An antibody Fv against a bacterial molybdopterin synthase sulfur carrier subunit

The target, the sulfur carrier subunit, had this sequence: MTVKVRFFAVLRERTGVSSTVLTFEGSPSVHEAWQLLQQQYPVLGPFSECVTFAVNREYVNQHHRLHDGDELALIPPVSGGCDREVQ

The starting antibody Fv had these heavy-chain and light-chain sequences: VH: EVQLQQSGAELVKPGASVKISCKASGYTSTFVYDNWVKQSRGKSLEWIGYIEPSLDKTNYNQRFKGKATLTVDKSSSTAYIQLNSLTSEDSAVYYCARIVMEESSAMAYWGQGTSVTVSS VL: DIVMTQTTSSLSASLGDRVTISCRASQDVSDLVNWYQQKPDGTVKLLLYYTSSLQSGVPSRFSGSGSGTDYSLTISNLEPEDIATYYCQQIKYSPLTFGGGTKLEIK

The predicted pose of the binder on its target:
Amino acid sequence: MTVKVRFFAVLRERTGVSSTVLTFEGSPSVHEAWQLLQQQYPVLGPFSECVTFAVNREYVNQHHRLHDGDELALIPPVSGGCDREVQ
Amino acid sequence: EVQLQQSGAELVKPGASVKISCKASGYTSTFVYDNWVKQSRGKSLEWIGYIEPSLDKTNYNQRFKGKATLTVDKSSSTAYIQLNSLTSEDSAVYYCARIVMEESSAMAYWGQGTSVTVSS
Amino acid sequence: DIVMTQTTSSLSASLGDRVTISCRASQDVSDLVNWYQQKPDGTVKLLLYYTSSLQSGVPSRFSGSGSGTDYSLTISNLEPEDIATYYCQQIKYSPLTFGGGTKLEIK
Repeated sequence: MTVKVRFFAVLRERTGVSSTVLTFEGSPSVHEAWQLLQQQYPVLGPFSECVTFAVNREYVNQHHRLHDGDELALIPPVSGGCDREVQ
Repeated sequence: EVQLQQSGAELVKPGASVKISCKASGYTSTFVYDNWVKQSRGKSLEWIGYIEPSLDKTNYNQRFKGKATLTVDKSSSTAYIQLNSLTSEDSAVYYCARIVMEESSAMAYWGQGTSVTVSS
Repeated sequence: DIVMTQTTSSLSASLGDRVTISCRASQDVSDLVNWYQQKPDGTVKLLLYYTSSLQSGVPSRFSGSGSGTDYSLTISNLEPEDIATYYCQQIKYSPLTFGGGTKLEIK
């Protein structure tokens, strides 16, 4: 199965790409896809606990199951840093 | 393209409340943040806060908690700011500004501003 | 709160000049700086985001640079429509804070 991934805002600037494609065997959760993305793009690590997820333009939680052809959007907080450790 | 139209100027007495509208038209994105910005005469821009319409989630500048309340009416694509217990220090131009997260975290689209004058 | 300081509050220049407007953050903001133009009629427009990324529809004579705490906006070949006040904004930390503004006048 394949999933299209969209990087929004600062995530796009840090990864250098607006989108990528993930290929899986089986039906992964959003959480599993997010872990793989952080392995492929280590620059995402600082955002590991402050990214919001959407599938096919609807907000979902990390337990949501992905299907072939889904679009996963990664949405950072409005303040471009993950600011739970500062301020 | 996105256009933001704000309600007209307000002249009010101290202690009153006002509610300013900001209607979005044109292309509509799911992942937007509607911000409000204050500018007193001859002064800089001051961020009040934002609301995310899909989640009805707000984030306020601490300086405006209790003064400002941000809401949204999703059916009319209209964001609102309510300002309470008005004093002369609240006299300013108030802007709405939209972040479209697919594009950036910058306030890319601005309303024309709404002048609020609090007179005694 | 992060303080954004634009030391120059007013600047006069001639048509065709290259103008640089400075903005300093009270701590590192990791290039998360936007620039806005406010015309005399009050109209506000985004020019640049993330220090150097040009917003769609903004002329290429506008450019931005900087890192850490020091940022700048450059206008090459100043034109009459560039009469405005220019604001920097940091977006690394909440609350999102603006600089004090730099008013640009044409001689």

The site on the target comprised a strand surface bearing Phe8 and Ile75, with Arg57 and Tyr59 nearby, a helical stretch including Val10, Arg12, Glu13 and Arg14, and a loop running through Val78, Ser79, Gly80 and Gly81. Residues are numbered sequentially along each chain, with no antibody numbering scheme. All structures and all effects on binding were computed rather than measured.

With heavy-chain Y33K and light-chain Y93F, predicted binding dropped relative to the starting design. Lys33 still lay against the target's Val78, but offered a flexible, charged chain where an aromatic ring had been, probably a poorer partner for valine. Phe93, like the tyrosine before it, only grazed the target's loop. Heavy-chain Glu52 also lost its packing against the target's Tyr59. The two replacements could not be judged separately, and neither was kept.

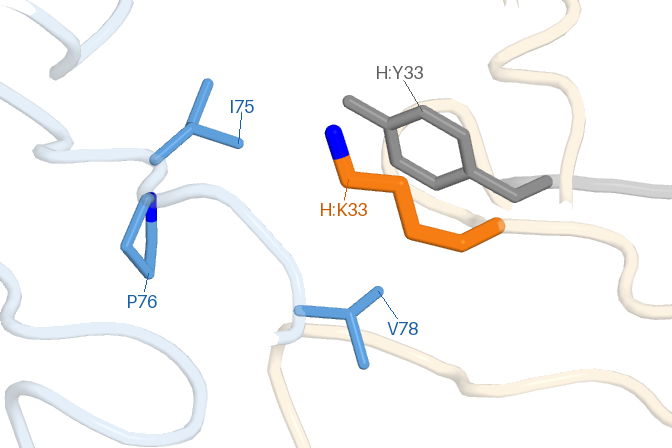
Heavy-chain Y33K is shown near the target's Ile75, Pro76 and Val78, with the old side chain gray, the new one orange and target residues blue. Each close-up shows one of several predicted models, with close polar atoms joined by dashes; the text goes by what most predictions agree on, which may be fewer bonds.

After heavy-chain Y33G, the binder was expected to bind far more loosely. Glycine removed the ring that had covered the target's Val78, and the mutant could not be placed on the target with confidence, so its contacts were unknown. Lost nonpolar cover and a more flexible CDR-H1 were both plausible causes. Tyr33 stayed.

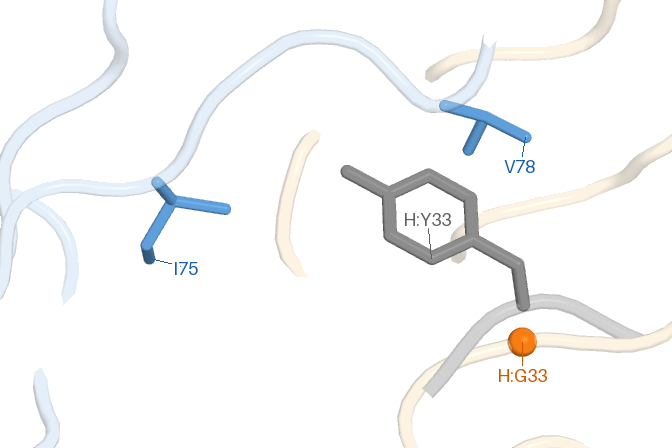
Heavy-chain Y33G is laid onto the earlier design's pose, with the target's Ile75 and Val78.

Light-chain K92F strengthened predicted binding. Lys92, in CDR-L3, had only brushed the target's loop, whereas Phe92 rested on Gly80 and Gly81 and formed a main-chain hydrogen bond with Gly81. Glycines leave the backbone exposed, and a flat ring can lie closely against it, which probably explained the gain. Contacts also appeared elsewhere, including one between heavy-chain Thr30 and the target's Arg57. This mutant became the running best.

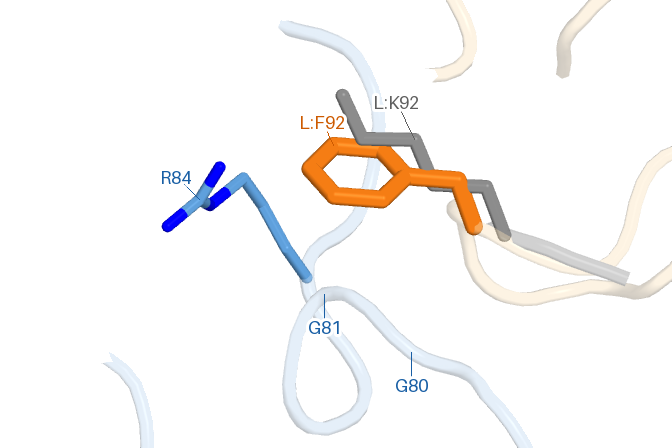
Light-chain K92F is shown with the target's Gly80, Gly81 and Arg84.

With heavy-chain S54M and light-chain S53R, the computed affinity rose. Met54 lay against the target's Tyr59 as serine had, though with more nonpolar surface to offer. Ser53 had made no lasting contact, but Arg53 reached from CDR-L2 to the target's Glu13, packing against it and forming a salt bridge. That new charge pair was an attractive explanation, although neither replacement was tested alone. Both were carried forward.

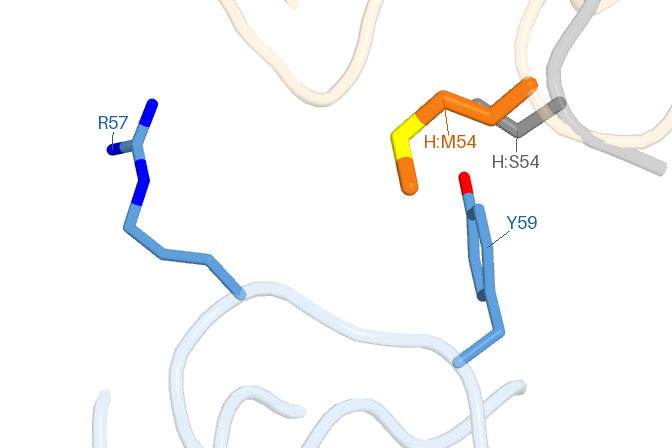
Heavy-chain S54M is shown with the target's Arg57 and Tyr59.

For heavy-chain E103N and light-chain I91S, the predicted outcome against the running best was a gain. Each position kept its hydrogen bond involving the backbone, Asn103 to the target's Arg12 and Ser91 to its Gly80, and the differences lay around them. Light-chain Tyr50 gave up its contacts with the target's Ala9 and Val10 and hydrogen-bonded to Arg14, light-chain Leu96 settled against the target's Val78, and heavy-chain Met101 lost its main-chain bond to Ala9. The smaller side chains may have let the interface reseat, but the contacts did not show which one mattered. The pair joined the running best.

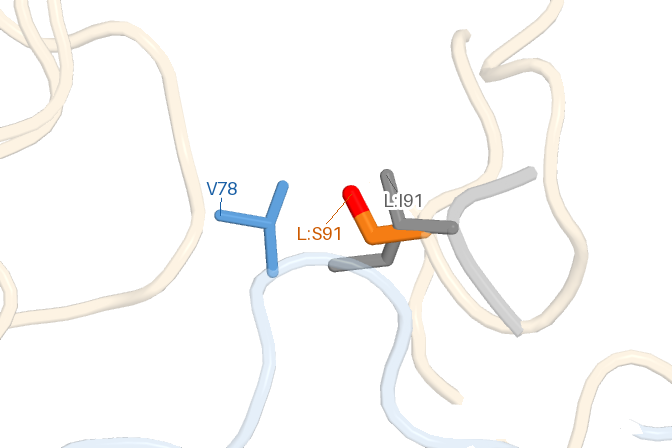
Light-chain I91S is shown with the target's Val78.

Given heavy-chain Y50L and light-chain F92L, modelled binding fell. Leu50 still touched the target's Val78, as tyrosine had. Leu92, however, only skimmed the glycine loop and lacked the main-chain bond to Gly81, much like the original lysine. This suggested that position 92 benefited from a flat ring more than from hydrophobicity alone, though the heavy-chain replacement may have contributed. Hydrogen bonds to the target's Arg57 and Arg14 were also lost, and the mutant was set aside.

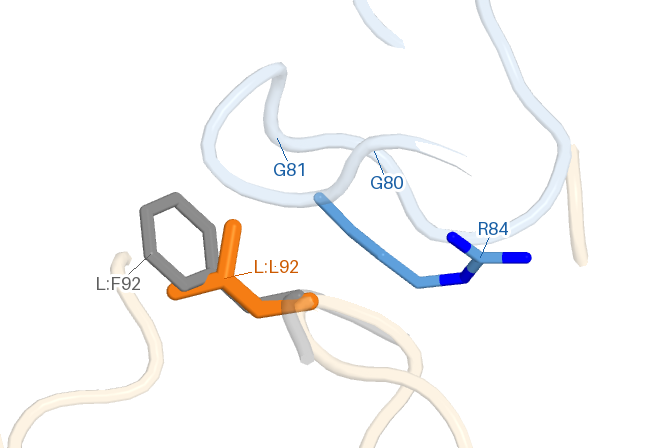
Light-chain F92L is shown with the target's Gly80, Gly81 and Arg84.

After heavy-chain N103E and light-chain L96Y, the binder was predicted to bind much more weakly. Restoring Glu103 preserved the backbone bond to the target's Arg12. Tyr96 kept leucine's contact with the target's Val78 and added packing and a hydrogen bond at Ser79, but heavy-chain Ile99 lost touch with Val78, and light-chain Tyr50 returned from Arg14 to its earlier partners. The larger ring may have crowded the space around Val78, although the two effects were not separated. Neither replacement was retained.

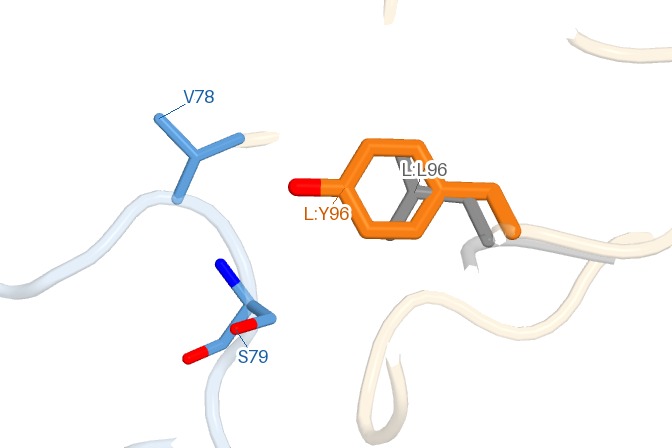
Light-chain L96Y is shown with the target's Val78 and Ser79.

Light-chain Q27W together with light-chain Y50K weakened predicted binding greatly. Position 27 had no persistent target contact as either glutamine or tryptophan, which pointed to position 50 as the likelier cause. Tyr50 had lain against the target's Glu13 and hydrogen-bonded to Arg14. Lys50 kept the packing but lost the bond and put a positive charge beside the arginine, where repulsion would be expected. Nearby, light-chain Ser30 lost its backbone bond to Arg14 and Leu32 its contact with the target's Val10. The running best stood.

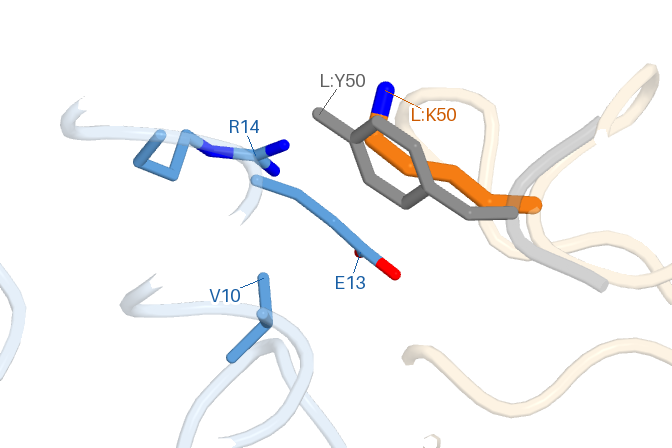
Light-chain Y50K is shown with the target's Val10, Glu13 and Arg14.

With heavy-chain N103D, the computed affinity stayed about where it was. Aspartate made the same backbone hydrogen bond to the target's Arg12 as asparagine, and its charge produced no salt bridge. Removal of a negative charge was therefore unlikely to explain the earlier gain with E103N and I91S. Asn103 was kept.

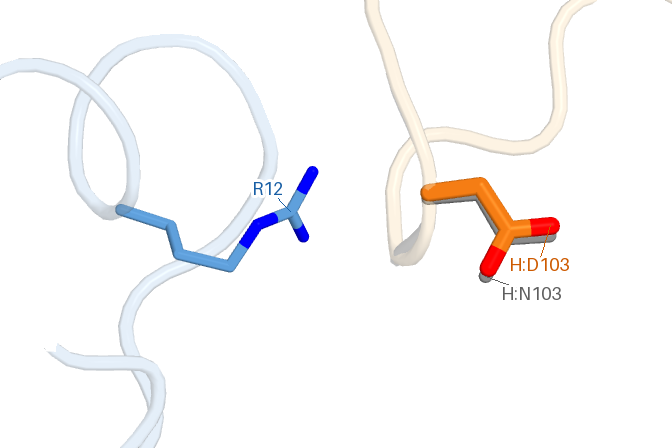
Heavy-chain N103D is shown with the target's Arg12.

For heavy-chain T30D combined with heavy-chain N103D, the predicted outcome was essentially a tie with the running best. Asp30 exchanged threonine's hydrogen bond to the target's Arg57 for a salt bridge, while Asp103 behaved as before. Since N103D alone had been neutral, the new bridge apparently added little, perhaps because the attraction only repaid the cost of stripping water from the charges. The mutant was not adopted.

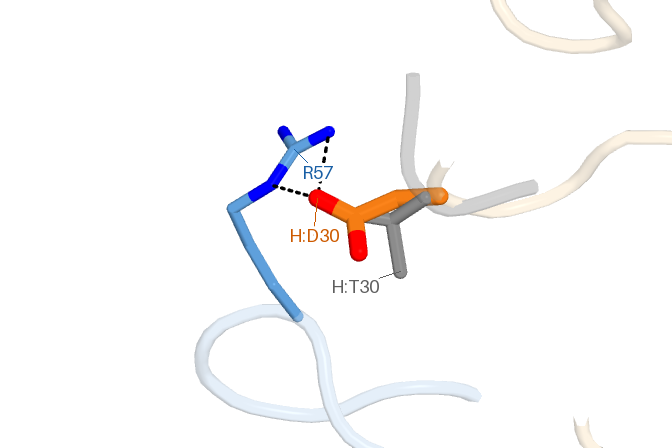
Heavy-chain T30D is shown with the target's Arg57.

Given light-chain R53K, predicted binding held roughly level. Lysine reproduced both the packing and the salt bridge that arginine made with the target's Glu13, suggesting that either long, positive side chain would serve. New contacts between light-chain Gln27 and the target's C-terminal tail brought no evident benefit. Arg53 remained.

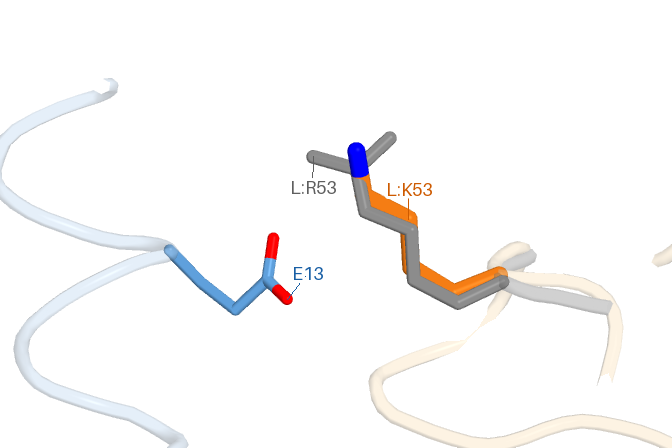
Light-chain R53K is shown with the target's Glu13.

After heavy-chain M54V and heavy-chain M101I, the binder was expected to bind much as before. Val54 took over methionine's contact with the target's Tyr59. In CDR-H3, Ile101 stayed against the target's Ile75 and Pro76 but no longer reached Phe8 or Val78. The contacts did not explain why this cost so little; both positions may tolerate other nonpolar shapes, or the effects may have cancelled. Both methionines were retained.

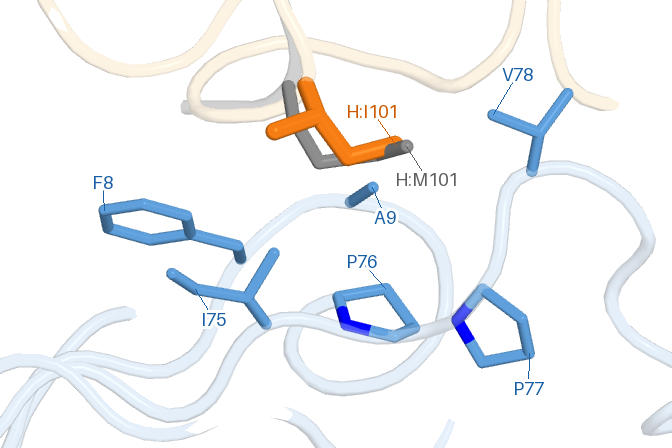
Heavy-chain M101I is shown with the target's Phe8, Ala9, Ile75, Pro76, Pro77 and Val78.

Heavy-chain Y50Q with light-chain Y50S sharply weakened modelled binding. Heavy-chain Gln50 still met the target's Val78, but with a polar side chain in place of a ring. Light-chain Ser50 hydrogen-bonded to the target's Glu13, yet lost tyrosine's packing there and its bond to Arg14, and the neighboring Arg53 lost its salt bridge. Either replacement could have been responsible, though the result fitted a role for light-chain Tyr50 in spanning Glu13 and Arg14. Both tyrosines stayed.

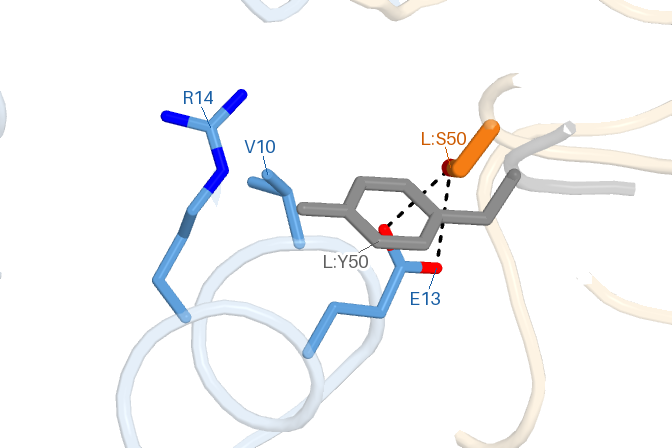
Light-chain Y50S is shown with the target's Val10, Glu13 and Arg14.

With light-chain S91W, the predicted affinity fell. Tryptophan kept serine's main-chain bond to the target's Gly80 and added packing against Val10 and Gly80. However, light-chain Leu96 came away from the target's Val78, and Arg53 no longer packed against Glu13. The Leu96 contact had also been absent with isoleucine at position 91, so bulk here probably hindered the seating of neighboring residues. Ser91 was kept.

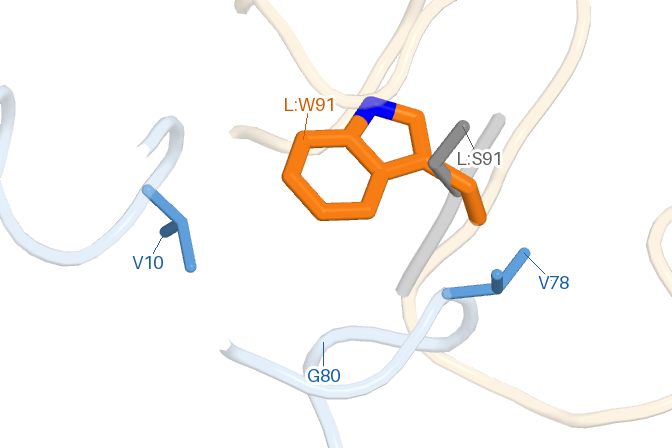
Light-chain S91W is shown with the target's Val10, Val78 and Gly80.

For heavy-chain E52Y and light-chain S30Q, the computed outcome against the running best was a loss. Glu52 had both packed against and hydrogen-bonded to the target's Tyr59, whereas Tyr52 left it for Ile75. Gln30 preserved the backbone bond to the target's Arg14 but lost the one made by serine's side chain. Each replacement thus removed a polar contact that might account for the decline, and neither was carried forward.

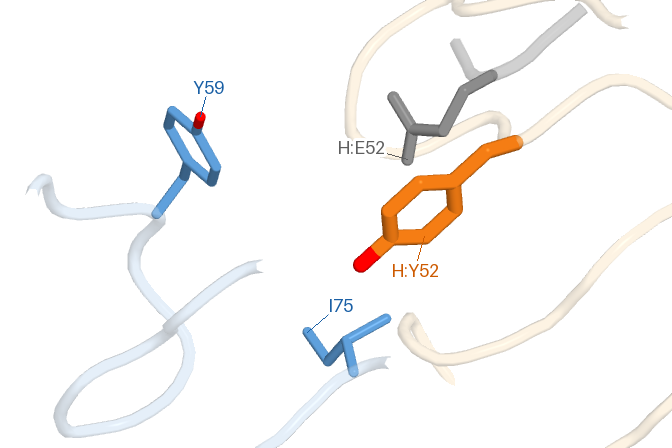
Heavy-chain E52Y is shown with the target's Tyr59 and Ile75.

The best design overall carried heavy-chain S54M and E103N and light-chain S53R, I91S and K92F. It was predicted to bind far better than the starting design, through a confidently modelled interface. Its sequences were: VH: EVQLQQSGAELVKPGASVKISCKASGYTSTFVYDNWVKQSRGKSLEWIGYIEPMLDKTNYNQRFKGKATLTVDKSSSTAYIQLNSLTSEDSAVYYCARIVMENSSAMAYWGQGTSVTVSS VL: DIVMTQTTSSLSASLGDRVTISCRASQDVSDLVNWYQQKPDGTVKLLLYYTSRLQSGVPSRFSGSGSGTDYSLTISNLEPEDIATYYCQQSFYSPLTFGGGTKLEIK

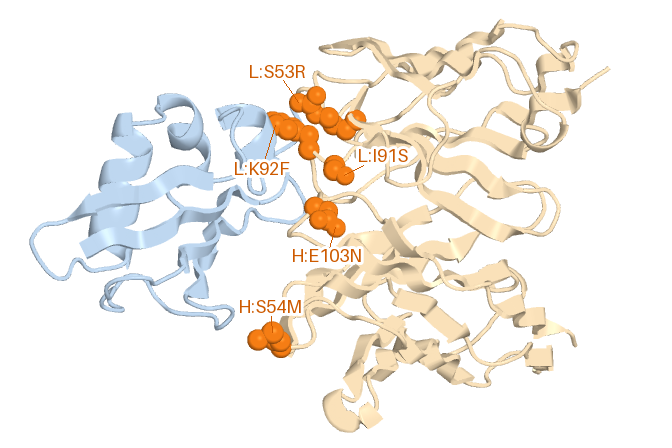
The whole final complex is shown with the target pale blue, the binder pale orange and the side chains that differ from the start as orange spheres.

Against this target, the predictions favored a close fit around the Val78 to Gly81 loop: an aromatic ring at light-chain 92 over the glycines, a small residue at light-chain 91, and heavy-chain Tyr33 and Tyr50 with light-chain Leu96 around Val78. At the helix, they favored light-chain Tyr50 spanning Glu13 and Arg14, arginine or lysine at light-chain 53 facing Glu13, and light-chain Ser30 bonding to Arg14. Heavy-chain Glu52 suited Tyr59, while heavy-chain 54 and 101 accepted other nonpolar residues, and 103 took asparagine or aspartate. Heavy-chain Phe31 on the strand surface and Glu102 paired with Arg6 and Arg57 also carried the modelled interface, but were never varied.

The predictions disfavored glycine at heavy-chain 33 and tryptophan at light-chain 91, each tested alone. From paired replacements, and so less certainly, they argued against removing the other interface rings, enlarging light-chain 96 or placing a positive charge beside Arg14. An added contact was not reliably favored, especially when it came at the expense of those its neighbors already made.